Side-chain replacements in a minibinder for a MarR family regulator

The target is a MarR family transcriptional regulator from Brevibacillus.

Target sequence: MGYYIGNMYRKMVQHISVQLRPFDITTEQFAALFQLYKSDGINQKELAKRTSKDQPTTTRILDALSRKGLIEKKMCQSDRRAFLISITTKGRKVMEEAIPVENKALEQVFEGLDSEQIEWLKQIMLHCSANIQRHTQE

Starting binder: SLREILQAMRDFLVLYWANLTDEELREEFIDILEDYEAFYEDGDDDDDAYEDFLDMALDFLFAAKQNGASPELVAEFKREFGIQ

Predicted structure:
């Protein structure tokens, strides 16, 4: 079962990646930008939590986005040593165009399934994850 | 939303990988490499395609380290992924 889920996930990411190519961002870069697009000015630890990534991986993603001019660090006014991550005007323009494209790519993956089947798939993934966590130390 | 399903699948895979034996990790590693090579077999340099591959490889390496995979196995994976 895990092998087939891994194969499916990799194919989904590849499909989405092709669709995001005109925007010069990866699927994980899109995921980080999406969080910032919804909730601007969050710190890196919170962003890592929302994207289920470790801190070093999150740093690498943010550095890439910063080099592309899509995010910036803002100094927290109440704590001059803290930085908040913000999406830029360029980043917002990219996301306004990329969100519909990513959504369409996902719709193509799940074409032919109704909303009940899609919800069952989500619940099955959550259930299996909970079983692994319950039976292992994670 | 459909994005939530993608996230749930990724979260499952990280947990799944973190509980594999070293032999099972090696089998997953080969599958990941073969999918990448098959997708880009034409030899085209595509920075976005490489970045997506690197992102997945780093998730896999993180999960393998959490599982306590032998340092020799992790070093082998890093070398084959082209990661420092």
């Amino acid at each position: 079962m895990g092998y087939y889920i891994g194969n499916m996930y990799r194919k989904m990411v590849q499909h989405i990646s092709v669709q995001l190519r005109p925007f010069d961002i990866t699927t994980e870069q899109f995921a980080a930008l999406f969080q910032l697009y919804k909730s601007d000015g969050i710190n890196q630890k919170e962003l890592a939590k929302r994207t289920s990534k470790d801190q070093p991986t999150t740093t690498r993603i943010l550095d890439a986005l910063s080099r592309k001019g899509l995010i910036e660090k803002k100094m927290c006014q109440s704590d001059r040593r803290a930085f908040l991550i913000s999406i830029t005007t360029k980043g917002r323009k990219v996301m306004e165009e990329a969100i519909p494209v990513e959504n369409k790519a996902l719709e193509q993956v799940f074409e032919g399934l109704d909303s009940e089947q899609i919800e069952w798939l989500k619940q099955i993934m959550l259930h299996c994850s909970a079983n692994i966590q319950r039976h292992t130390q994670e | 939303s459909l994005r939530e399903i993608l996230q749930a699948m990724r979260d499952f895979l990280v947990l799944y990988w973190a509980n594999l034996t070293d032999e099972e990790l090696r089998e997953e590693f080969i599958d990941i490499l073969e999918d990448y090579e098959a997708f880009y077999e034409d030899g085209d340099d595509d920075d976005d395609a490489y970045e997506d591959f690197l992102d997945m490889a780093l998730d896999f390496l993180f999960a393998a380290k959490q599982n306590g995979a032998s340092p020799e196995l992790v070093a082998e994976f890093k070398r084959e992924f082209g990661i420092q």

All structures and binding outcomes described here are computed, and none is measured.

The binder is first changed by p.Arg10Lys, p.Phe12Ile, p.Tyr40Gly and p.Asp55Ala, and the predicted result is impaired binding. Binder Ile12 touches target Met125 and Ser129 but leaves Ile5, Cys128 and Ile132, which the larger ring reaches. Although binder Lys10 gains a salt bridge to target Glu28, Ala55 forfeits one to target Arg60.

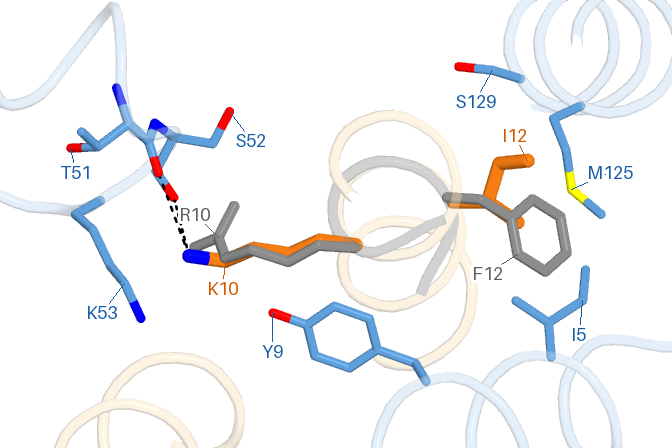
Replacements p.Arg10Lys and p.Phe12Ile near target Tyr9, Lys53 and Met125, with old side chains gray, new ones orange and target residues blue. Each close-up shows one of several predicted models, with close polar atoms joined by dashes; the discussion ignores those that don't recur across predictions.

In the next mutant, p.Phe12Met, p.Glu51Gln, p.Asp52Ser and p.Asp59Gln lower predicted binding. Binder Met12 misses target Ile132, and Ser52 loses the aspartate's hydrogen bonds to target Ser17 and Thr27. The neutral glutamines give up salt bridges to target Lys68 and Lys53, so several losses may contribute.

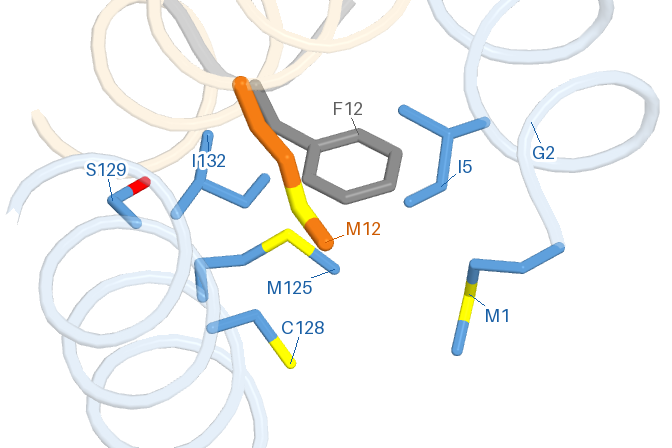
Replacement p.Phe12Met near target Ile5, Met125, Cys128 and Ile132.

Following p.Tyr16Phe, p.Asp35Asn, p.Asp52Pro and p.Leu54His, the target is expected to be bound less well than by the starting design. Binder Asn35 cannot keep the salt bridge to target Arg10, and Pro52, lacking a polar side chain, only grazes target Thr26. Binder Phe16 and His54 retain their predecessors' partners, which points toward the lost carboxylates.

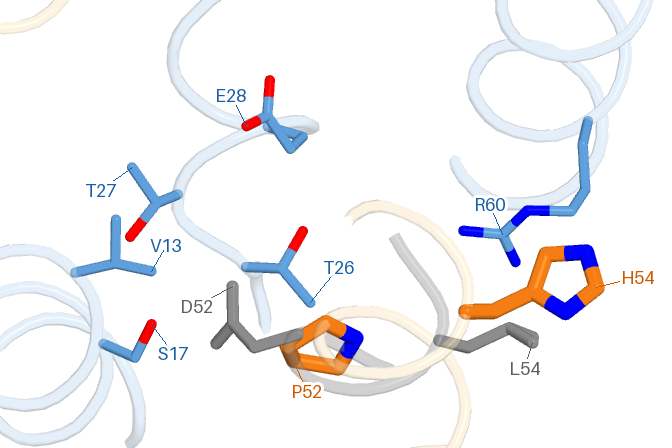
Replacements p.Asp52Pro and p.Leu54His near target Thr26, Thr27 and Arg60.

The combination of p.Leu13Phe, p.Leu15Phe, p.Asn19Met and p.Ala49Gln appears in the model to impair binding. In the binder's first helix, Phe13 trades target Ile5 for Arg10, while Phe15 keeps target Ile132 but loses Ser129 and Gln133. Rings may fit these sites poorly. The other replacements make little contact.

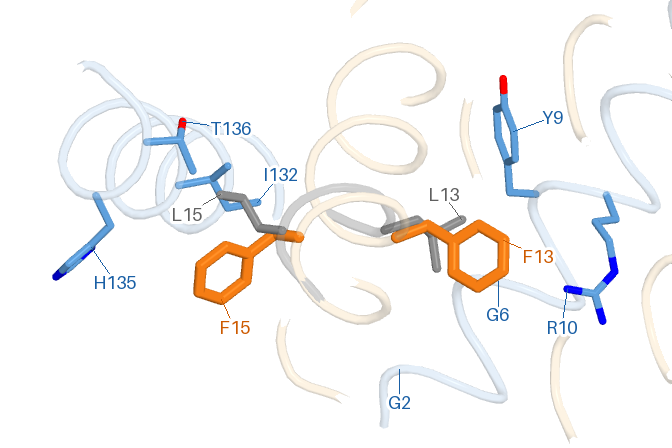
Replacements p.Leu13Phe and p.Leu15Phe near target Gly6, Tyr9 and Ile132.

The p.Leu13Val and p.Leu58Asn mutant is predicted to be better able to bind, and both replacements are carried forward. Binder Val13 still meets target Ile5, Gly6 and Tyr9, and Asn58 still lies against target Arg60. Nearby, binder Phe12 gains target Gly2 and Tyr16 gains target Tyr3. The smaller valine may let the helices settle together, although its effect is not isolated.

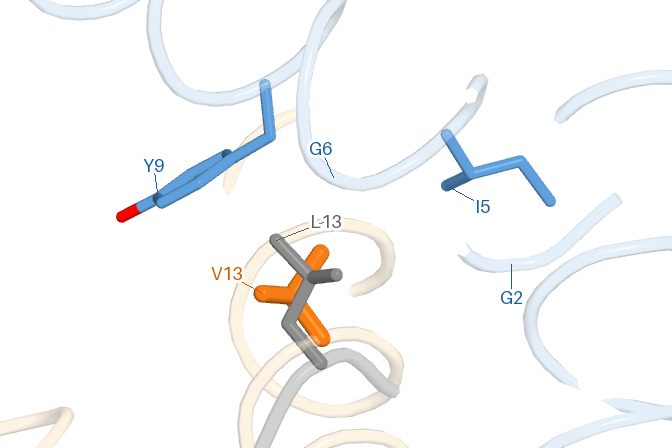
Replacement p.Leu13Val near target Ile5, Gly6 and Tyr9.

Predicted binding after p.Glu4Val and p.Phe12Leu is worse than that of the best design so far. Binder Val4 touches target Lys122 and Leu126 but cannot form the glutamate's salt bridge to the lysine. Binder Leu12 keeps most of the ring's hydrophobic partners, yet falls short of target Gly2.

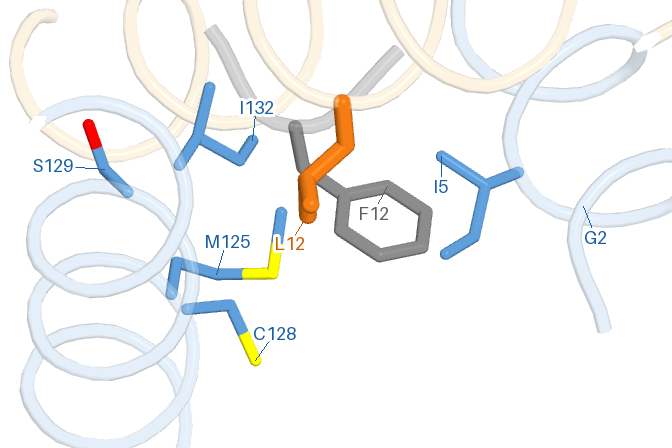
Replacement p.Phe12Leu near target Gly2, Ile5 and Ile132.

With p.Leu15Tyr, p.Tyr16Arg, p.Glu51Leu and p.Met56Ala, the computed result is weaker binding. Binder Tyr15, like phenylalanine before it, retains only target Ile132. In the binder's third helix, Ala56 is too short to reach target Tyr9, Arg10 and Val13, and Leu51 loses the salt bridge to target Lys68. Binder Arg16 stays beside target Tyr3 but drops the hydrogen bond to its backbone.

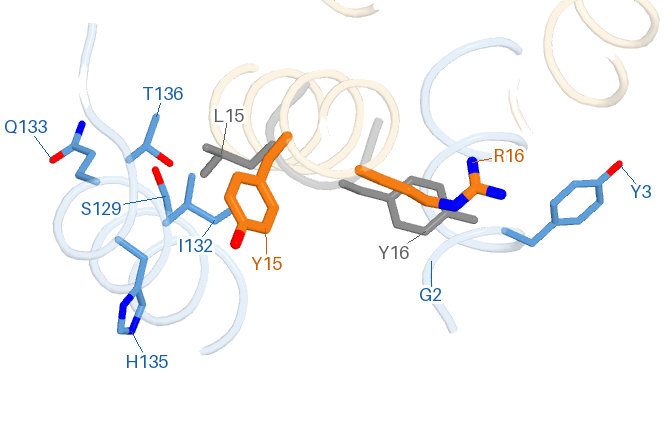
Replacements p.Leu15Tyr and p.Tyr16Arg near target Gly2, Tyr3 and Ile132.

Here p.Phe12Tyr, p.Tyr16Phe, p.Asp31Asn and p.Asp55Tyr raise predicted binding, and all four are retained. Binder Tyr55 keeps target Thr26 and Glu28, adds Ile61, and moves its hydrogen bond from Thr26 to Gln29. Removing an acid beside target Glu28 may also help. Binder Tyr12 and Phe16 preserve the earlier aromatic packing, while Asn31 remains peripheral. Position 55 changes most, but cannot be credited alone.

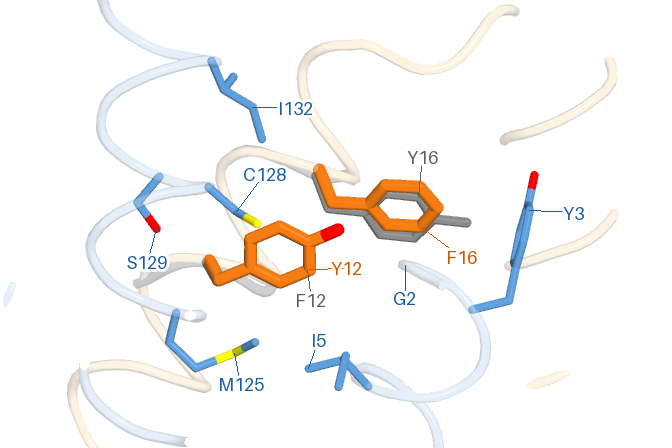
Replacements p.Phe12Tyr and p.Tyr16Phe near target Gly2, Tyr3, Ile5 and Ile132.

Following p.Arg10Gln, p.Asp11Glu, p.Asp42Gln and p.Asp48Asn, the target is expected to be bound more tightly, and this mutant becomes the best design so far. Binder Gln10 keeps the hydrogen bond to the backbone of target Ser52 without placing a positive charge near Lys53, as arginine and lysine do. Binder Asn48 turns a like-charge encounter with target Asp24 into a hydrogen bond, though it loses a salt bridge to Lys68. Binder Glu11 adds packing against target Ser52, and Gln42 makes no lasting contact. Relief of repulsion is a plausible explanation.

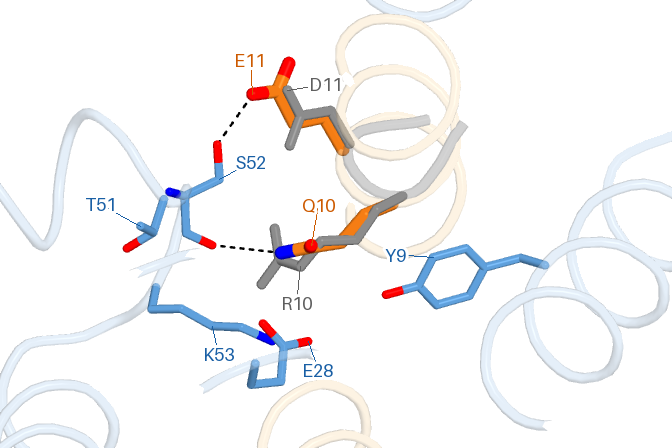
Replacements p.Arg10Gln and p.Asp11Glu near target Tyr9, Ser52 and Lys53.

The pair p.Glu4Lys and p.Asp46Ala appears in the model to weaken binding. Binder Glu4 pairs with target Lys122, and binder Asp46, in a loop, with target Arg21. Neither new side chain holds a steady contact, suggesting that one or both salt bridges matter.

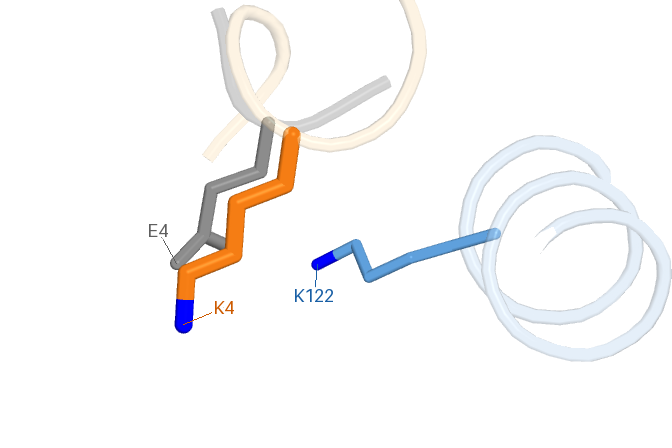
Replacement p.Glu4Lys near target Lys122.

The p.Leu2Gln, p.Ile5Thr, p.Ile32Lys and p.Glu51Phe mutant is predicted to be far less able to bind. Binder Gln2 and Thr5 keep their neighbours, but put polar groups against a largely hydrophobic patch containing target Leu106, Phe110, Ile118 and Leu121. A new hydrogen bond from Thr5 to the Ile118 backbone is probably poor compensation. Binder Lys32 brings like charge to target Arg10, and Phe51 scarcely reaches the target.

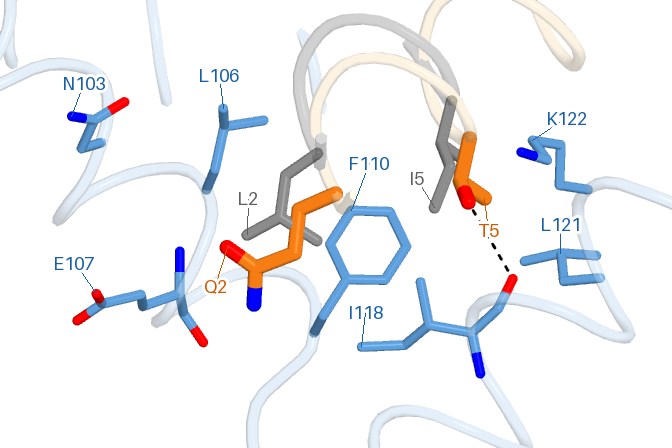
Replacements p.Leu2Gln and p.Ile5Thr near target Leu106, Phe110, Ile118 and Leu121.

Predicted binding after p.Asp35Glu and p.Tyr55Phe falls below that of the best design so far. Binder Phe55 still lies against target Glu28 and Ile61 but has no hydroxyl to offer Gln29. Binder Glu35 keeps the salt bridge to target Arg10 and gains a hydrogen bond to Asn7, while its backbone loses one to target Gln14. Either change could be responsible.

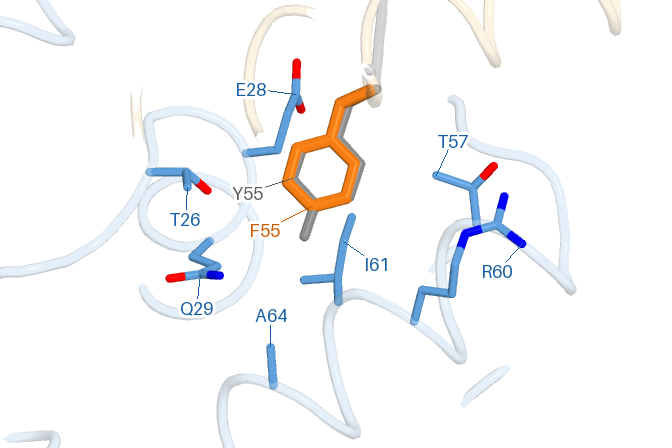
Replacement p.Tyr55Phe near target Glu28, Gln29 and Ile61.

The binder is next changed by p.Ile32Thr and p.Ala49Leu, and a large impairment is predicted. Binder Thr32 adds a hydrogen bond to target Arg10, and Leu49 reaches target Gln14, where alanine only brushes Ser17. However, the backbone hydrogen bonds from binder Asp35 to target Gln14 and binder Asp44 to target Arg21 disappear. This region may be displaced, but the contacts do not explain so large a decline.

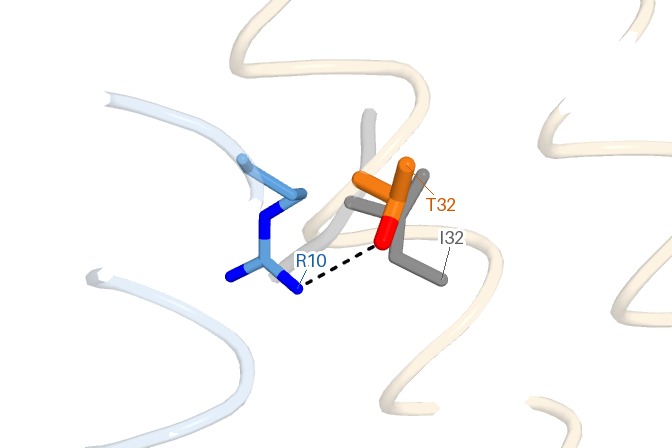
Replacement p.Ile32Thr near target Arg10.

Here p.Leu6Ile, p.Leu20Phe, p.Asp45Arg and p.Ala49His lower predicted binding sharply. Binder Ile6 keeps target Met12 and Leu106 but loses Tyr9 and Ile16, perhaps because it branches closer to the backbone than leucine. Binder Arg45 makes no stable contact. New interactions of binder Phe20 with target Tyr3 and binder His49 with target Arg21 do not rescue the mutant.

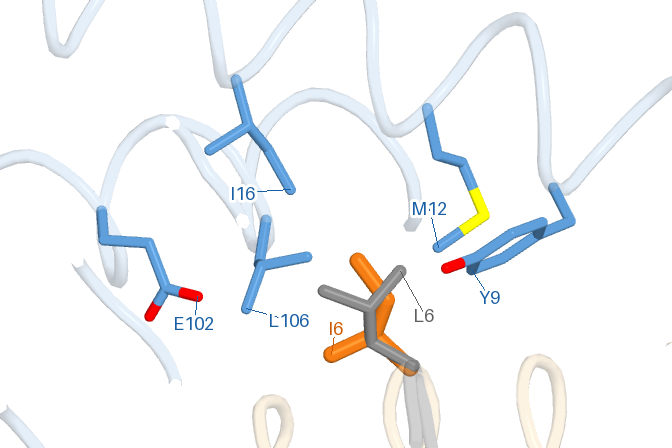
Replacement p.Leu6Ile near target Tyr9, Met12, Ile16 and Leu106.

Following p.Leu6Ile and p.Met56Lys, the target is expected to be bound far less well than by the best design so far. Binder Ile6 again misses target Ile16. Binder Lys56 gains a salt bridge to target Glu28 and a hydrogen bond to Thr27, but abandons methionine's packing on Tyr9 and Arg10. The polar gains seem insufficient to offset the lost packing.

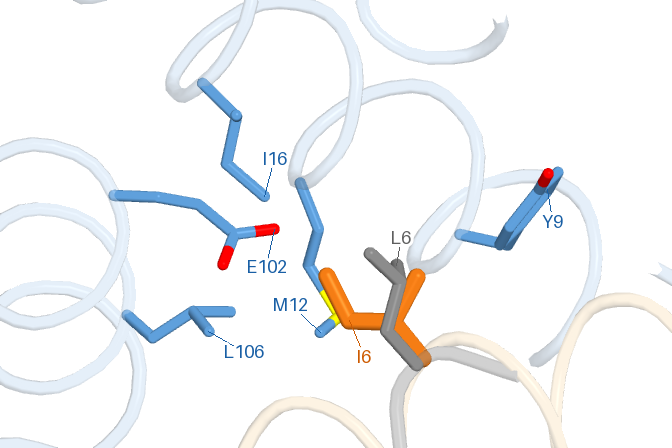
Replacement p.Leu6Ile near target Met12, Ile16 and Leu106.

The combination of p.Val13Tyr, p.Trp17Asp, p.Asp35Leu and p.Tyr55Arg appears in the model to impair binding severely. No reliable bound arrangement emerges, so only the former contacts can guide interpretation. Binder Tyr13 may crowd target Ile5 and Gly6, Leu35 cannot form a salt bridge with target Arg10, and Arg55 removes the ring from target Ile61. Binder Trp17 hardly touches the target, so its loss might instead affect the binder's fold.

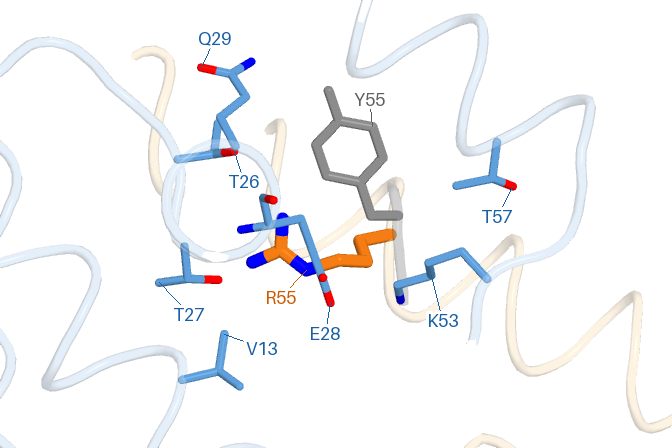
Replacement p.Tyr55Arg, laid onto the earlier design's pose, near target Thr26, Glu28 and Gln29.

The p.Leu15Ile, p.Asp35Glu, p.Asp44Glu and p.Tyr55Phe mutant is predicted to be less able to bind. Binder Glu35 and Phe55 again lose the hydrogen bonds to target Gln14 and Gln29, and Ile15 leaves target Ser129 and Gln133. Binder Glu44 gains a salt bridge to target Arg21 and contact with Val18, apparently without making up the deficit.

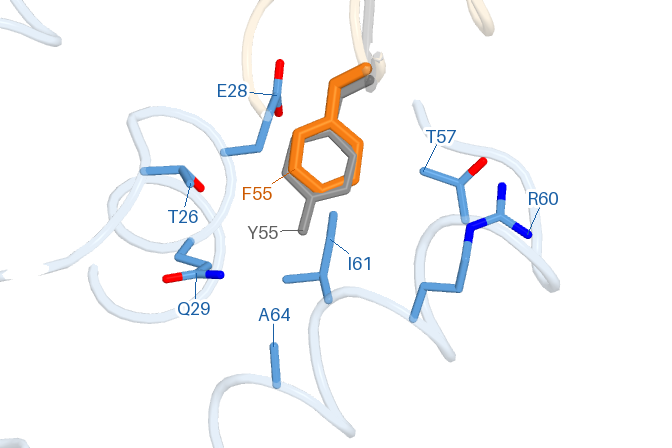
Replacement p.Tyr55Phe near target Gln29, Thr57 and Ile61.

The best design overall carries p.Arg10Gln, p.Asp11Glu, p.Phe12Tyr, p.Leu13Val, p.Tyr16Phe, p.Asp31Asn, p.Asp42Gln, p.Asp48Asn, p.Asp55Tyr and p.Leu58Asn. It is predicted to bind far better than the starting design, with a confidently modelled interface.

Final binder: SLREILQAMQEYVVLFWANLTDEELREEFINILEDYEAFYEQGDDDDNAYEDFLYMANDFLFAAKQNGASPELVAEFKREFGIQ

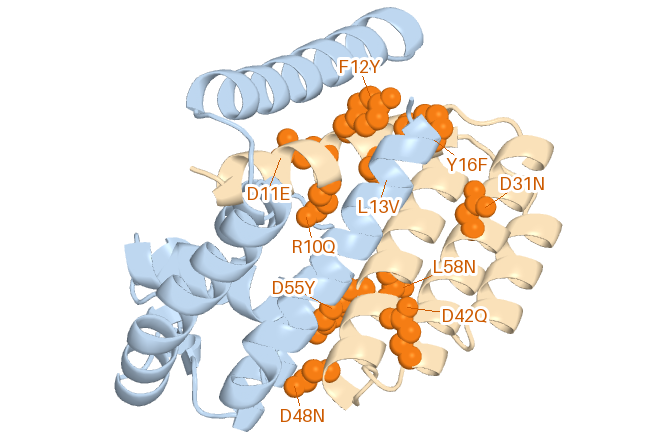
The final complex, with the target pale blue, the binder pale orange and side chains that differ from the start as orange spheres.

Because replacements come in groups, the preferences at individual positions remain inferences. Along the binder's first helix, the predictions favor hydrophobic Leu2, Ile5 and Leu6 against the target surface formed by Met12, Leu106, Phe110 and Ile118. They also favor aromatic rings at binder positions 12 and 16 near the target's amino terminus, a compact valine at 13 against target Gly6, and leucine at 15 beside target Ile132. In the other binder helices they favor Ile32 against target Arg10, Met56 against target Tyr9, and Tyr55, which both packs on target Ile61 and hydrogen bonds to Gln29.

Among polar residues, the predictions favor binder Glu4, Asp35 and Asp46 opposite target Lys122, Arg10 and Arg21, binder Asp52 at target Thr27, and neutral amides at binder positions 10 and 48, near target Lys53 and Asp24. They argue against adding like charges, making the hydrophobic anchors polar, enlarging binder Val13 or Ala49, and trading established packing for an extra hydrogen bond or salt bridge.